# Nanobody design against an MqsA family antitoxin

The target is a type II toxin-antitoxin system MqsA family antitoxin from Candidatus Accumulibacter.

Target sequence: MKCPICRHGETRPGAVTVPLECGGMTIVFREVPALVCENCGEAFHDEAVTASLLKQAEQAAAAGVEIDVRRFAVAA

Starting nanobody, numbered sequentially along the chain: QVQLQESGGGLVQAGSSLRLACAATGSSFILDFMGWYRQAPGKQRGMVAIIERNGDPDYADSVKGRFTISRDNAKNTVYLQMNSLKPEDTATYYCHAIRRSYLGGSPLYIHYWGQGTQVTVSS

In silico complex, binder last:
């Protein structure tokens, strides 16, 4: 699809790194699925993906995690 | 749980008009971008029109002057007025929306697709 942000590039399936901060905790999710604009690099995520990121981050914060780096995994 | 529901598609004769509507449900926040894409069989999904939160529209060259996009932010609804329809406008029309979110302090774009509504224009 044509990128709605830059109006010049095509978006393609890809993966990006998403760092999140929750109440003093930092968690970095690597290889998060997205449509990525080949021109401007903007990434667009499905809501299910971002909901999973938030849930995992909340669980990590509740478990007392201060810093973590994870490869993103979507439950089938 | 944002869901996009399209309506207004159908079978019409060339030169006719149709008005598509797409309501976003499950969210009280205003979507930053809303728009319409279309896909004919064997082709990739292509942009038709996009409208920003502030009402600024953009159109594909092939529909400029014939199609008008508008939005009602109070209803979280986007409309596509399609005039002077041509057989080449035949496609499945998909509603698309984008929300900018600050998830855990990181700015992210979250996007949504509708299920599509068929528009068929006969000669």
């Amino acid at each position: 699809m044509k990128c709605p942000i830059c109006r010049h590039g095509e978006t393609r399936p890809g993966a990006v790194t998403v760092p999140l901060e929750c109440g003093g905790m930092t968690i970095v999710f690597r290889e998060v699925p997205a449509l990525v604009c080949e021109n401007c690099g903007e990434a667009f995520h499905d809501e299910a993906v971002t909901a999973s990121l938030l849930k995992q981050a909340e669980q990590a914060a509740a478990a007392g995690v201060e810093i973590d780096v994870r490869r993103f995994a979507v439950a089938a | 749980q944002v869901q996009l529901q399209e309506s207004g598609g159908g079978l019409v004769q060339a030169g006719s008009s149709l008005r598509l509507a797409c309501a976003a449900t499950g969210s009280s926040f205003i979507l930053d971008f809303m728009g319409w894409y279309r896909q004919a069989p064997g082709k990739q999904r292509g942009m038709v029109a996009i409208i920003e939160r502030n009402g600024d529209p953009d159109y594909a060259d092939s529909v400029k002057g014939r199609f008008t996009i508008s939005r009602d932010n109070a209803k979280n609804t986007v409309y596509l007025q399609m005039n002077s329809l041509k057989p080449e406008d035949t496609a499945t029309y998909y509603c698309h929306a984008i929300r900018r979110s600050y998830l855990g302090g990181s700015p992210l774009y979250i996007h949504y697709w509708g299920q599509g509504t068929q528009v068929t224009v006969s000669s």

All structures and binding outcomes here are computed rather than measured.

## CDR2 and the flanks of CDR3

The first variant changes the binder's aspartate 58 to glutamine and leucine 108 to valine, and is predicted to bind on par with its parent, the starting nanobody. Gln58 still lies against target Arg7 but loses the salt bridge, which binder Asp56 now supplies, perhaps in compensation. The shorter Val108 leaves target Val18 and only grazes His45.

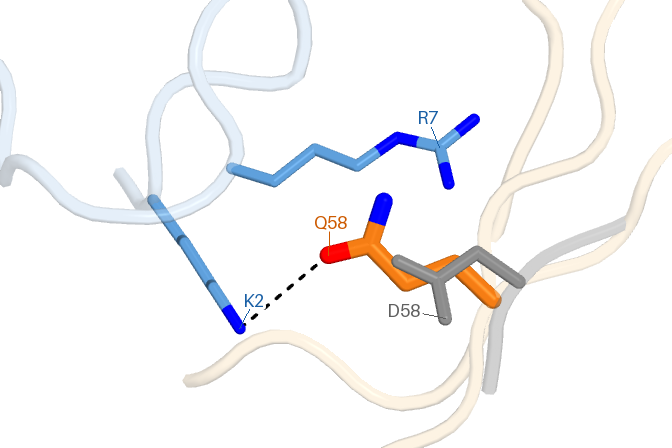
Aspartate 58 to glutamine near target Lys2 and Arg7, with the old side chain gray, the new one orange and target residues blue. Dashes in these pictures mark polar contacts in a single prediction; the text follows the consensus of the predictions, so the two can differ.

With aspartate 58 to leucine and isoleucine 110 to valine, predicted recognition of the target is better. Leu58 rests on target Arg7 while binder Asp56 again takes over the salt bridge, and Val110 keeps the contacts with target Glu47 and Thr50. Leucine may suit the hydrocarbon part of the arginine, though neither edit is tested alone. This variant becomes the parent.

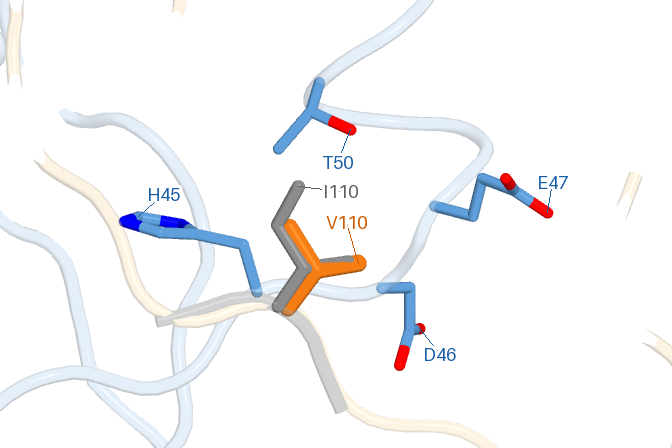
Isoleucine 110 to valine, beside target Glu47 and Thr50.

## The tip and base of CDR3

The predicted effect of leucine 103 to isoleucine and glycine 104 to histidine is neutral, so the parent stays. Ile103 retains target Leu20, Leu53 and Leu54 but loses Thr50. His104 meets target Cys22 and hydrogen-bonds to Glu58, while binder Ser106 and Leu108 each lose a contact. Gains and losses may cancel.

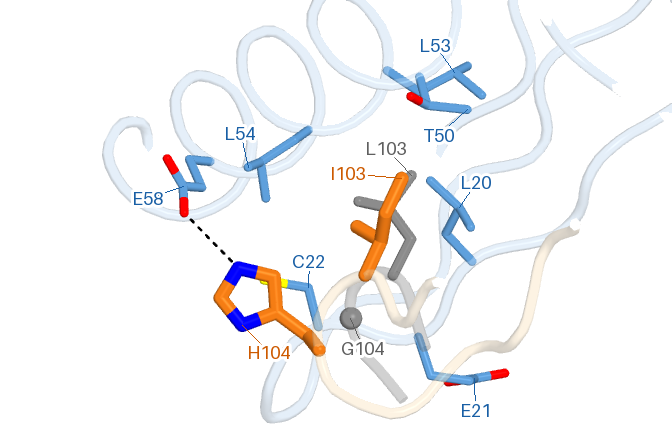
Leucine 103 to isoleucine and glycine 104 to histidine, near target Leu20, Cys22, Leu54 and Glu58.

Given isoleucine 98 to aspartate and glycine 104 to serine, the binder is predicted to underperform the parent badly. Ile98 covers target Pro4 and Phe44, whereas Asp98 reaches only Phe44, and Ser104 makes just glancing contacts. A carboxylate against this nonpolar patch is a plausible cost, since it must shed water to sit there.

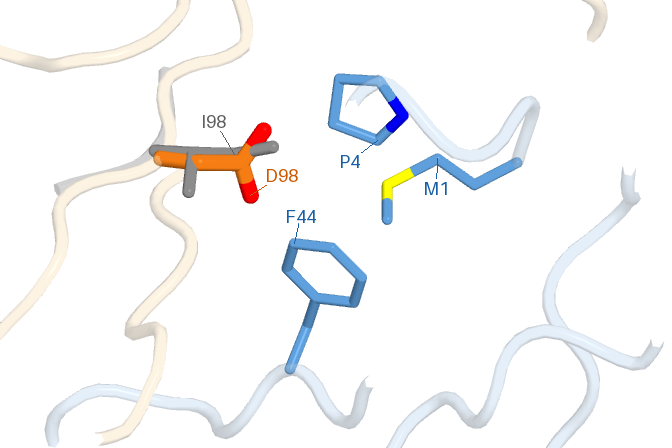
Isoleucine 98 to aspartate, beside target Pro4 and Phe44.

## Around target Pro4 and Phe44

Phenylalanine 33 to leucine with leucine 108 to serine is predicted to be strongly affinity-reducing. In the parent, binder Phe33 lies on target Pro4 and Ile5, and Leu108 on target Val18 and His45. Both edits remove nonpolar surface, but the variant cannot be placed reliably on the target, so the cause is uncertain.

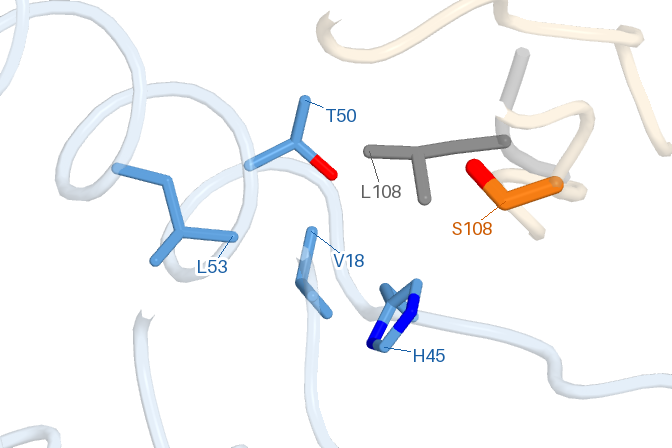
Leucine 108 to serine, near target Val18 and His45.

Once phenylalanine 33 to isoleucine and histidine 111 to serine are in the sequence, expected affinity is much lower. Ile33 keeps target Pro4 but loses Ile5. Ser111 preserves the backbone hydrogen bond with target His45, yet gives up the ring's packing on Leu35, Phe44 and His45 and its hydrogen bond to Asp46. Backbone pairing apparently cannot make up for the missing rings.

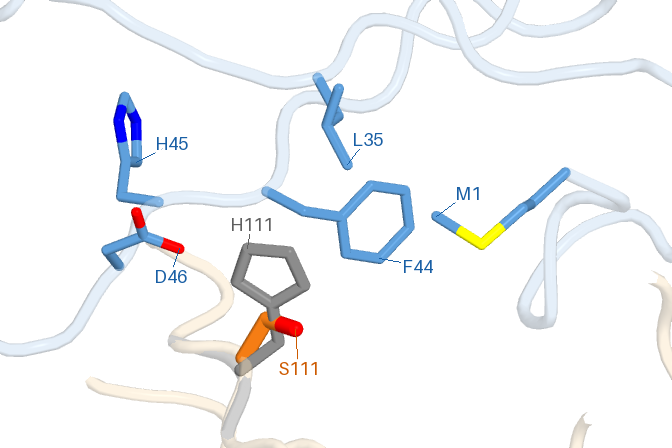
Histidine 111 to serine, among target Leu35, Phe44, His45 and Asp46.

Isoleucine 98 to phenylalanine with arginine 100 to asparagine is predicted to bind far more loosely than the parent. Binder Arg100 only brushes target Glu42, while Ile98 sits on target Pro4 and Phe44. A phenyl ring may be too bulky there, or the lost positive charge may matter; no trustworthy arrangement of the complex emerges to distinguish these.

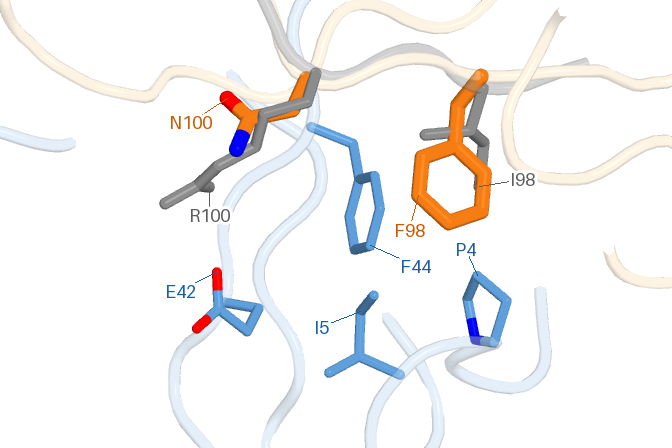
Isoleucine 98 to phenylalanine and arginine 100 to asparagine, near target Pro4, Glu42 and Phe44.

## Target Arg7 and the helical face

In the variant with aspartate 56 to tryptophan and tyrosine 112 to phenylalanine, modelled recognition improves. Trp56 replaces a salt bridge with packing on target Arg7, and the backbones of binder Trp56 and Pro57 both hydrogen-bond to that arginine. An electron-rich indole is a natural partner for its flat, charged end. Phe112 touches target Glu47 as tyrosine does. Both edits pass into the new parent.

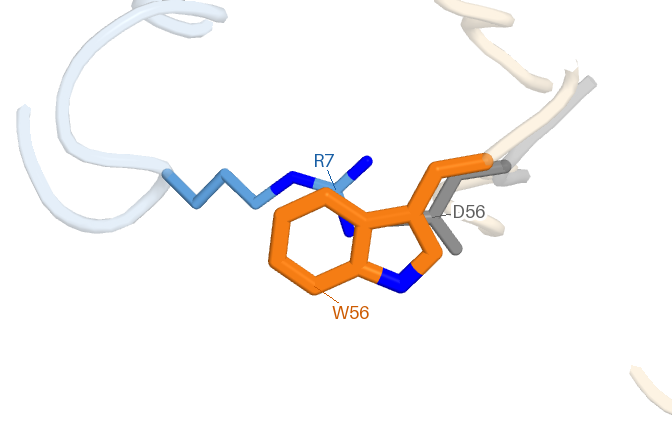
Aspartate 56 to tryptophan, beside target Arg7.

Glycine 104 to tyrosine with phenylalanine 112 to tyrosine has a neutral predicted effect and is not kept. Where glycine hardly reaches target Glu21, Tyr104 covers Glu21, Cys22, Leu54 and Ala57, and binder position 112 stays on target Glu47. The contacts do not explain why the added packing brings no net gain.

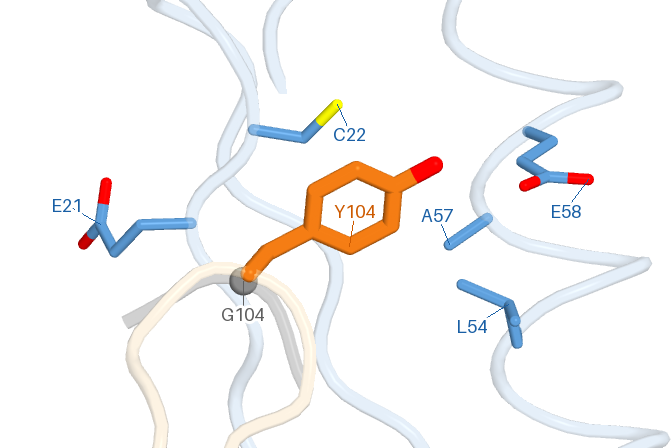
Glycine 104 to tyrosine, near target Glu21, Cys22, Leu54 and Ala57.

With glycine 104 to lysine and leucine 108 to tyrosine, the binder is predicted to fall far short of the parent. Lys104 touches only target Cys22. Tyr108 keeps target Val18, exchanges His45 for Leu20 and hydrogen-bonds to the Pro19 backbone. Binder Leu103 and Ser106 both lose packing, suggesting that the larger side chains displace the loop.

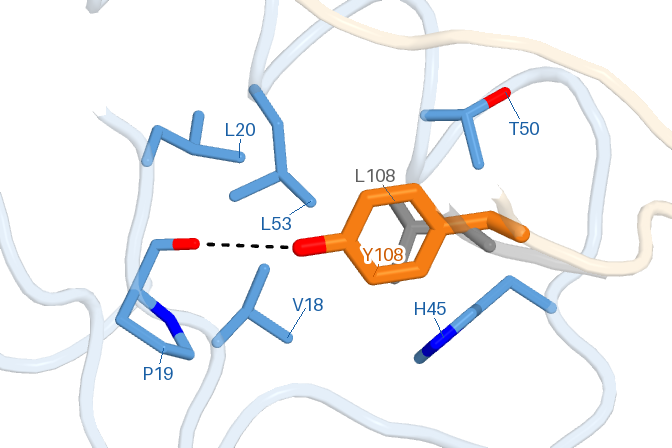
Leucine 108 to tyrosine, near target Val18, Pro19, Leu20 and His45.

## The target's N-terminus

Isoleucine 50 to glutamate with histidine 96 to serine ranks as strongly affinity-reducing in the prediction. Glu50 keeps target Pro4 but loses Lys2, forming no salt bridge with it. Ser96 no longer reaches target Met1. Binder His111 now contacts Met1 and leaves target Leu35 and Phe44, so the disturbance seems to spread beyond the edited sites.

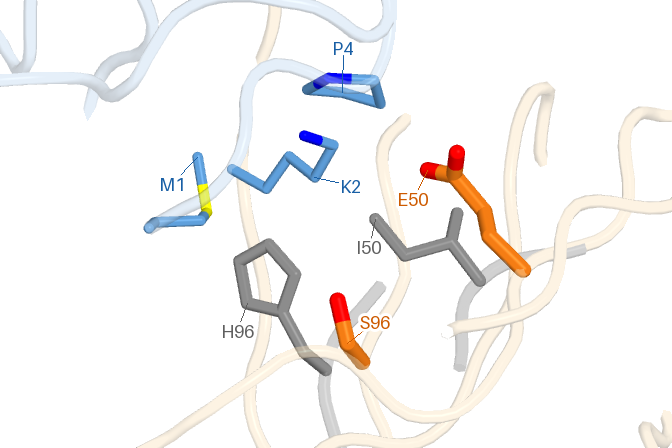
Isoleucine 50 to glutamate and histidine 96 to serine, near target Met1, Lys2 and Pro4.

## CDR3 along the target's strands and helix

After leucine 108 to phenylalanine and valine 110 to glutamine, expected affinity is much lower. Phe108 trades target Val18 for Thr50. Gln110 gains a hydrogen bond to target Thr50 but loses Glu47, and binder Leu103 loses its own contact with that threonine. Crowding around it may outweigh the new bond.

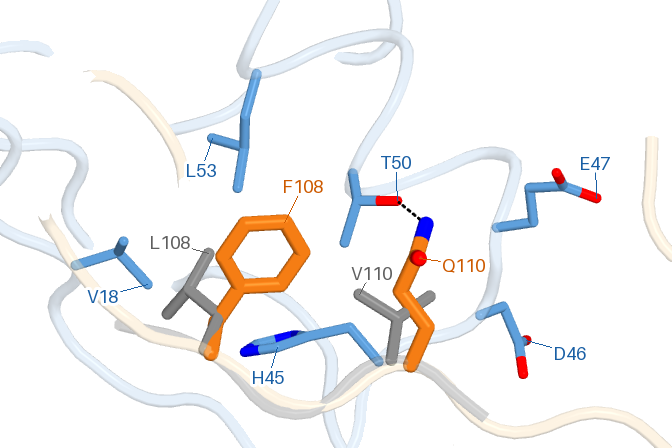
Valine 110 to glutamine and leucine 108 to phenylalanine, near target Val18, Glu47 and Thr50.

Glycine 104 to leucine with proline 107 to isoleucine is predicted to bind more tightly, and becomes the parent. Leu104 settles against target Leu20, Cys22 and Leu54 and forms a backbone hydrogen bond with Glu21, although binder Leu103 and Ser106 each give up a contact. Leucine plausibly fits this nonpolar patch well. Position 107 has no lasting target contact before or after, but removing proline could help by changing the loop's shape.

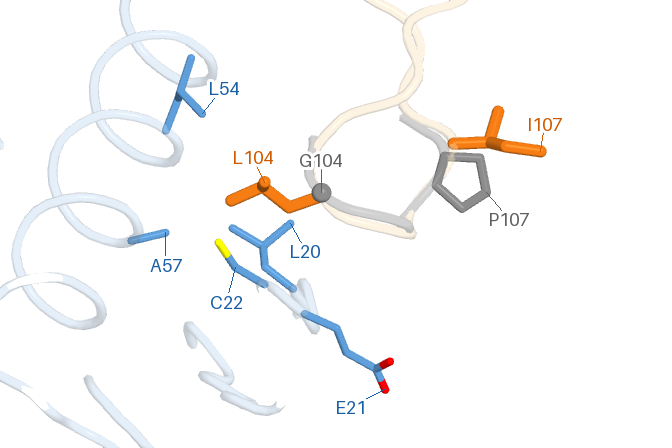
Glycine 104 to leucine and proline 107 to isoleucine, with target Leu20, Glu21, Cys22 and Leu54.

With valine 110 to isoleucine and phenylalanine 112 to tyrosine, predicted recognition is intact but no better, so the parent stays. Ile110 still meets target Glu47 and Thr50, and Tyr112 target Glu47, while binder Leu103 loses target Leu53. These reversions suggest, without proving, that the earlier gains owe more to binder Leu58 and Trp56.

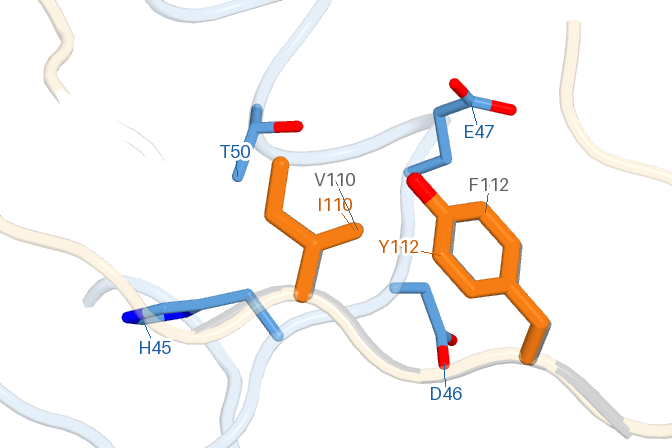
Valine 110 to isoleucine and phenylalanine 112 to tyrosine, beside target Glu47 and Thr50.

The predicted effect of tyrosine 109 to methionine and valine 110 to tyrosine is a large reduction in binding. The parent's Tyr109 spans target Ile5, Glu42 and Phe44 and pairs with the His45 backbone. Losing that ring, or forcing one against target Glu47 and Thr50, could disrupt the pairing, but the modelled complex is too uncertain to tell.

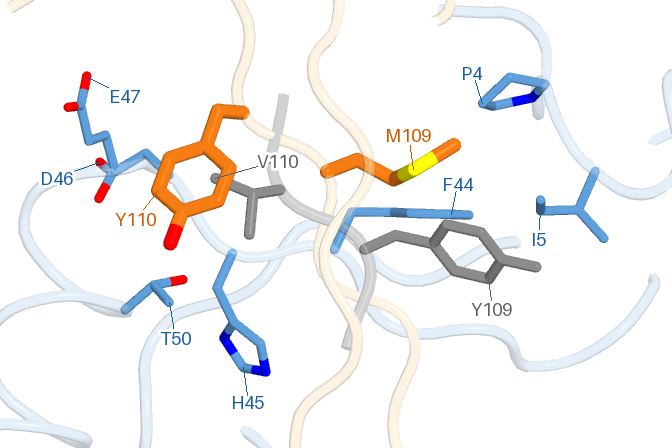
Tyrosine 109 to methionine and valine 110 to tyrosine, near target Ile5, Phe44, Glu47 and Thr50.

Carrying serine 106 to tyrosine and leucine 108 to asparagine, the binder is predicted to perform far below the parent. The edits remove the small hydroxyl side chain that hydrogen-bonds to the target's Pro19 backbone and the nonpolar cover over target Val18 and His45. Either loss could matter, and no dependable binding geometry is found.

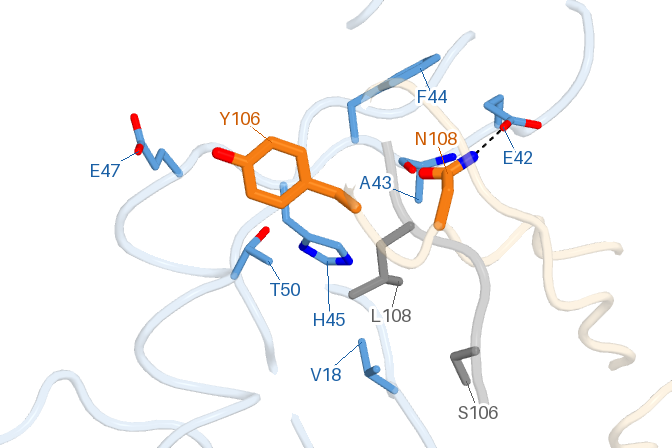
Leucine 108 to asparagine and serine 106 to tyrosine, near target Val18 and His45.

## The interface as a whole

The best design carries Trp56, Leu58, Leu104, Ile107, Val110 and Phe112. Its interface is modelled with confidence, and it is predicted to bind far better than the starting nanobody.

Final sequence: QVQLQESGGGLVQAGSSLRLACAATGSSFILDFMGWYRQAPGKQRGMVAIIERNGWPLYADSVKGRFTISRDNAKNTVYLQMNSLKPEDTATYYCHAIRRSYLLGSILYVHFWGQGTQVTVSS

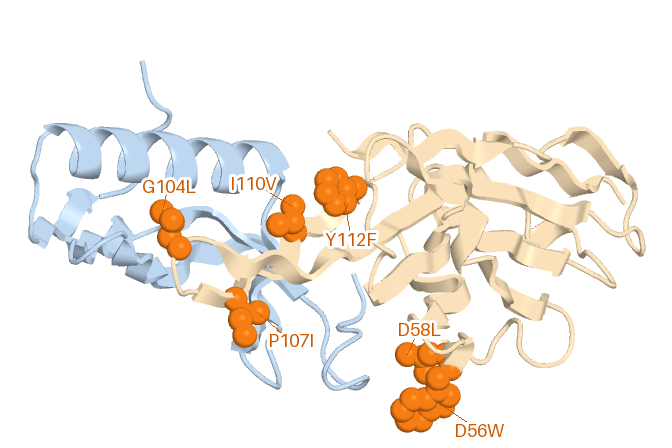
The final complex, with the target pale blue, the binder pale orange and the side chains that differ from the start as orange spheres.

Because edits come in pairs, preferences at single positions remain inferences. Around target Arg7, the predictions favor packing from binder Trp56 and Leu58, with Glu52 keeping a salt bridge. On the target patch of Leu20, Cys22, Leu53 and Leu54, they favor leucines at binder positions 103 and 104, with Ser106 bonding to the nearby backbone.

They also favor retaining the rings of binder Phe33, Tyr109 and His111, together with Ile98, over target Pro4, Ile5 and Phe44, and the backbone pairing with target His45. Binder Tyr37, Met47, Ile50 and His96 cover the target's N-terminus. Binder positions 108 and 110 appear to want modest aliphatic side chains, while 112 accepts phenylalanine or tyrosine.

The predictions disfavor variants that put carboxylates against target Pro4, replace the contacting histidines with serine, or bring aromatic or polar side chains to binder positions 108 and 110.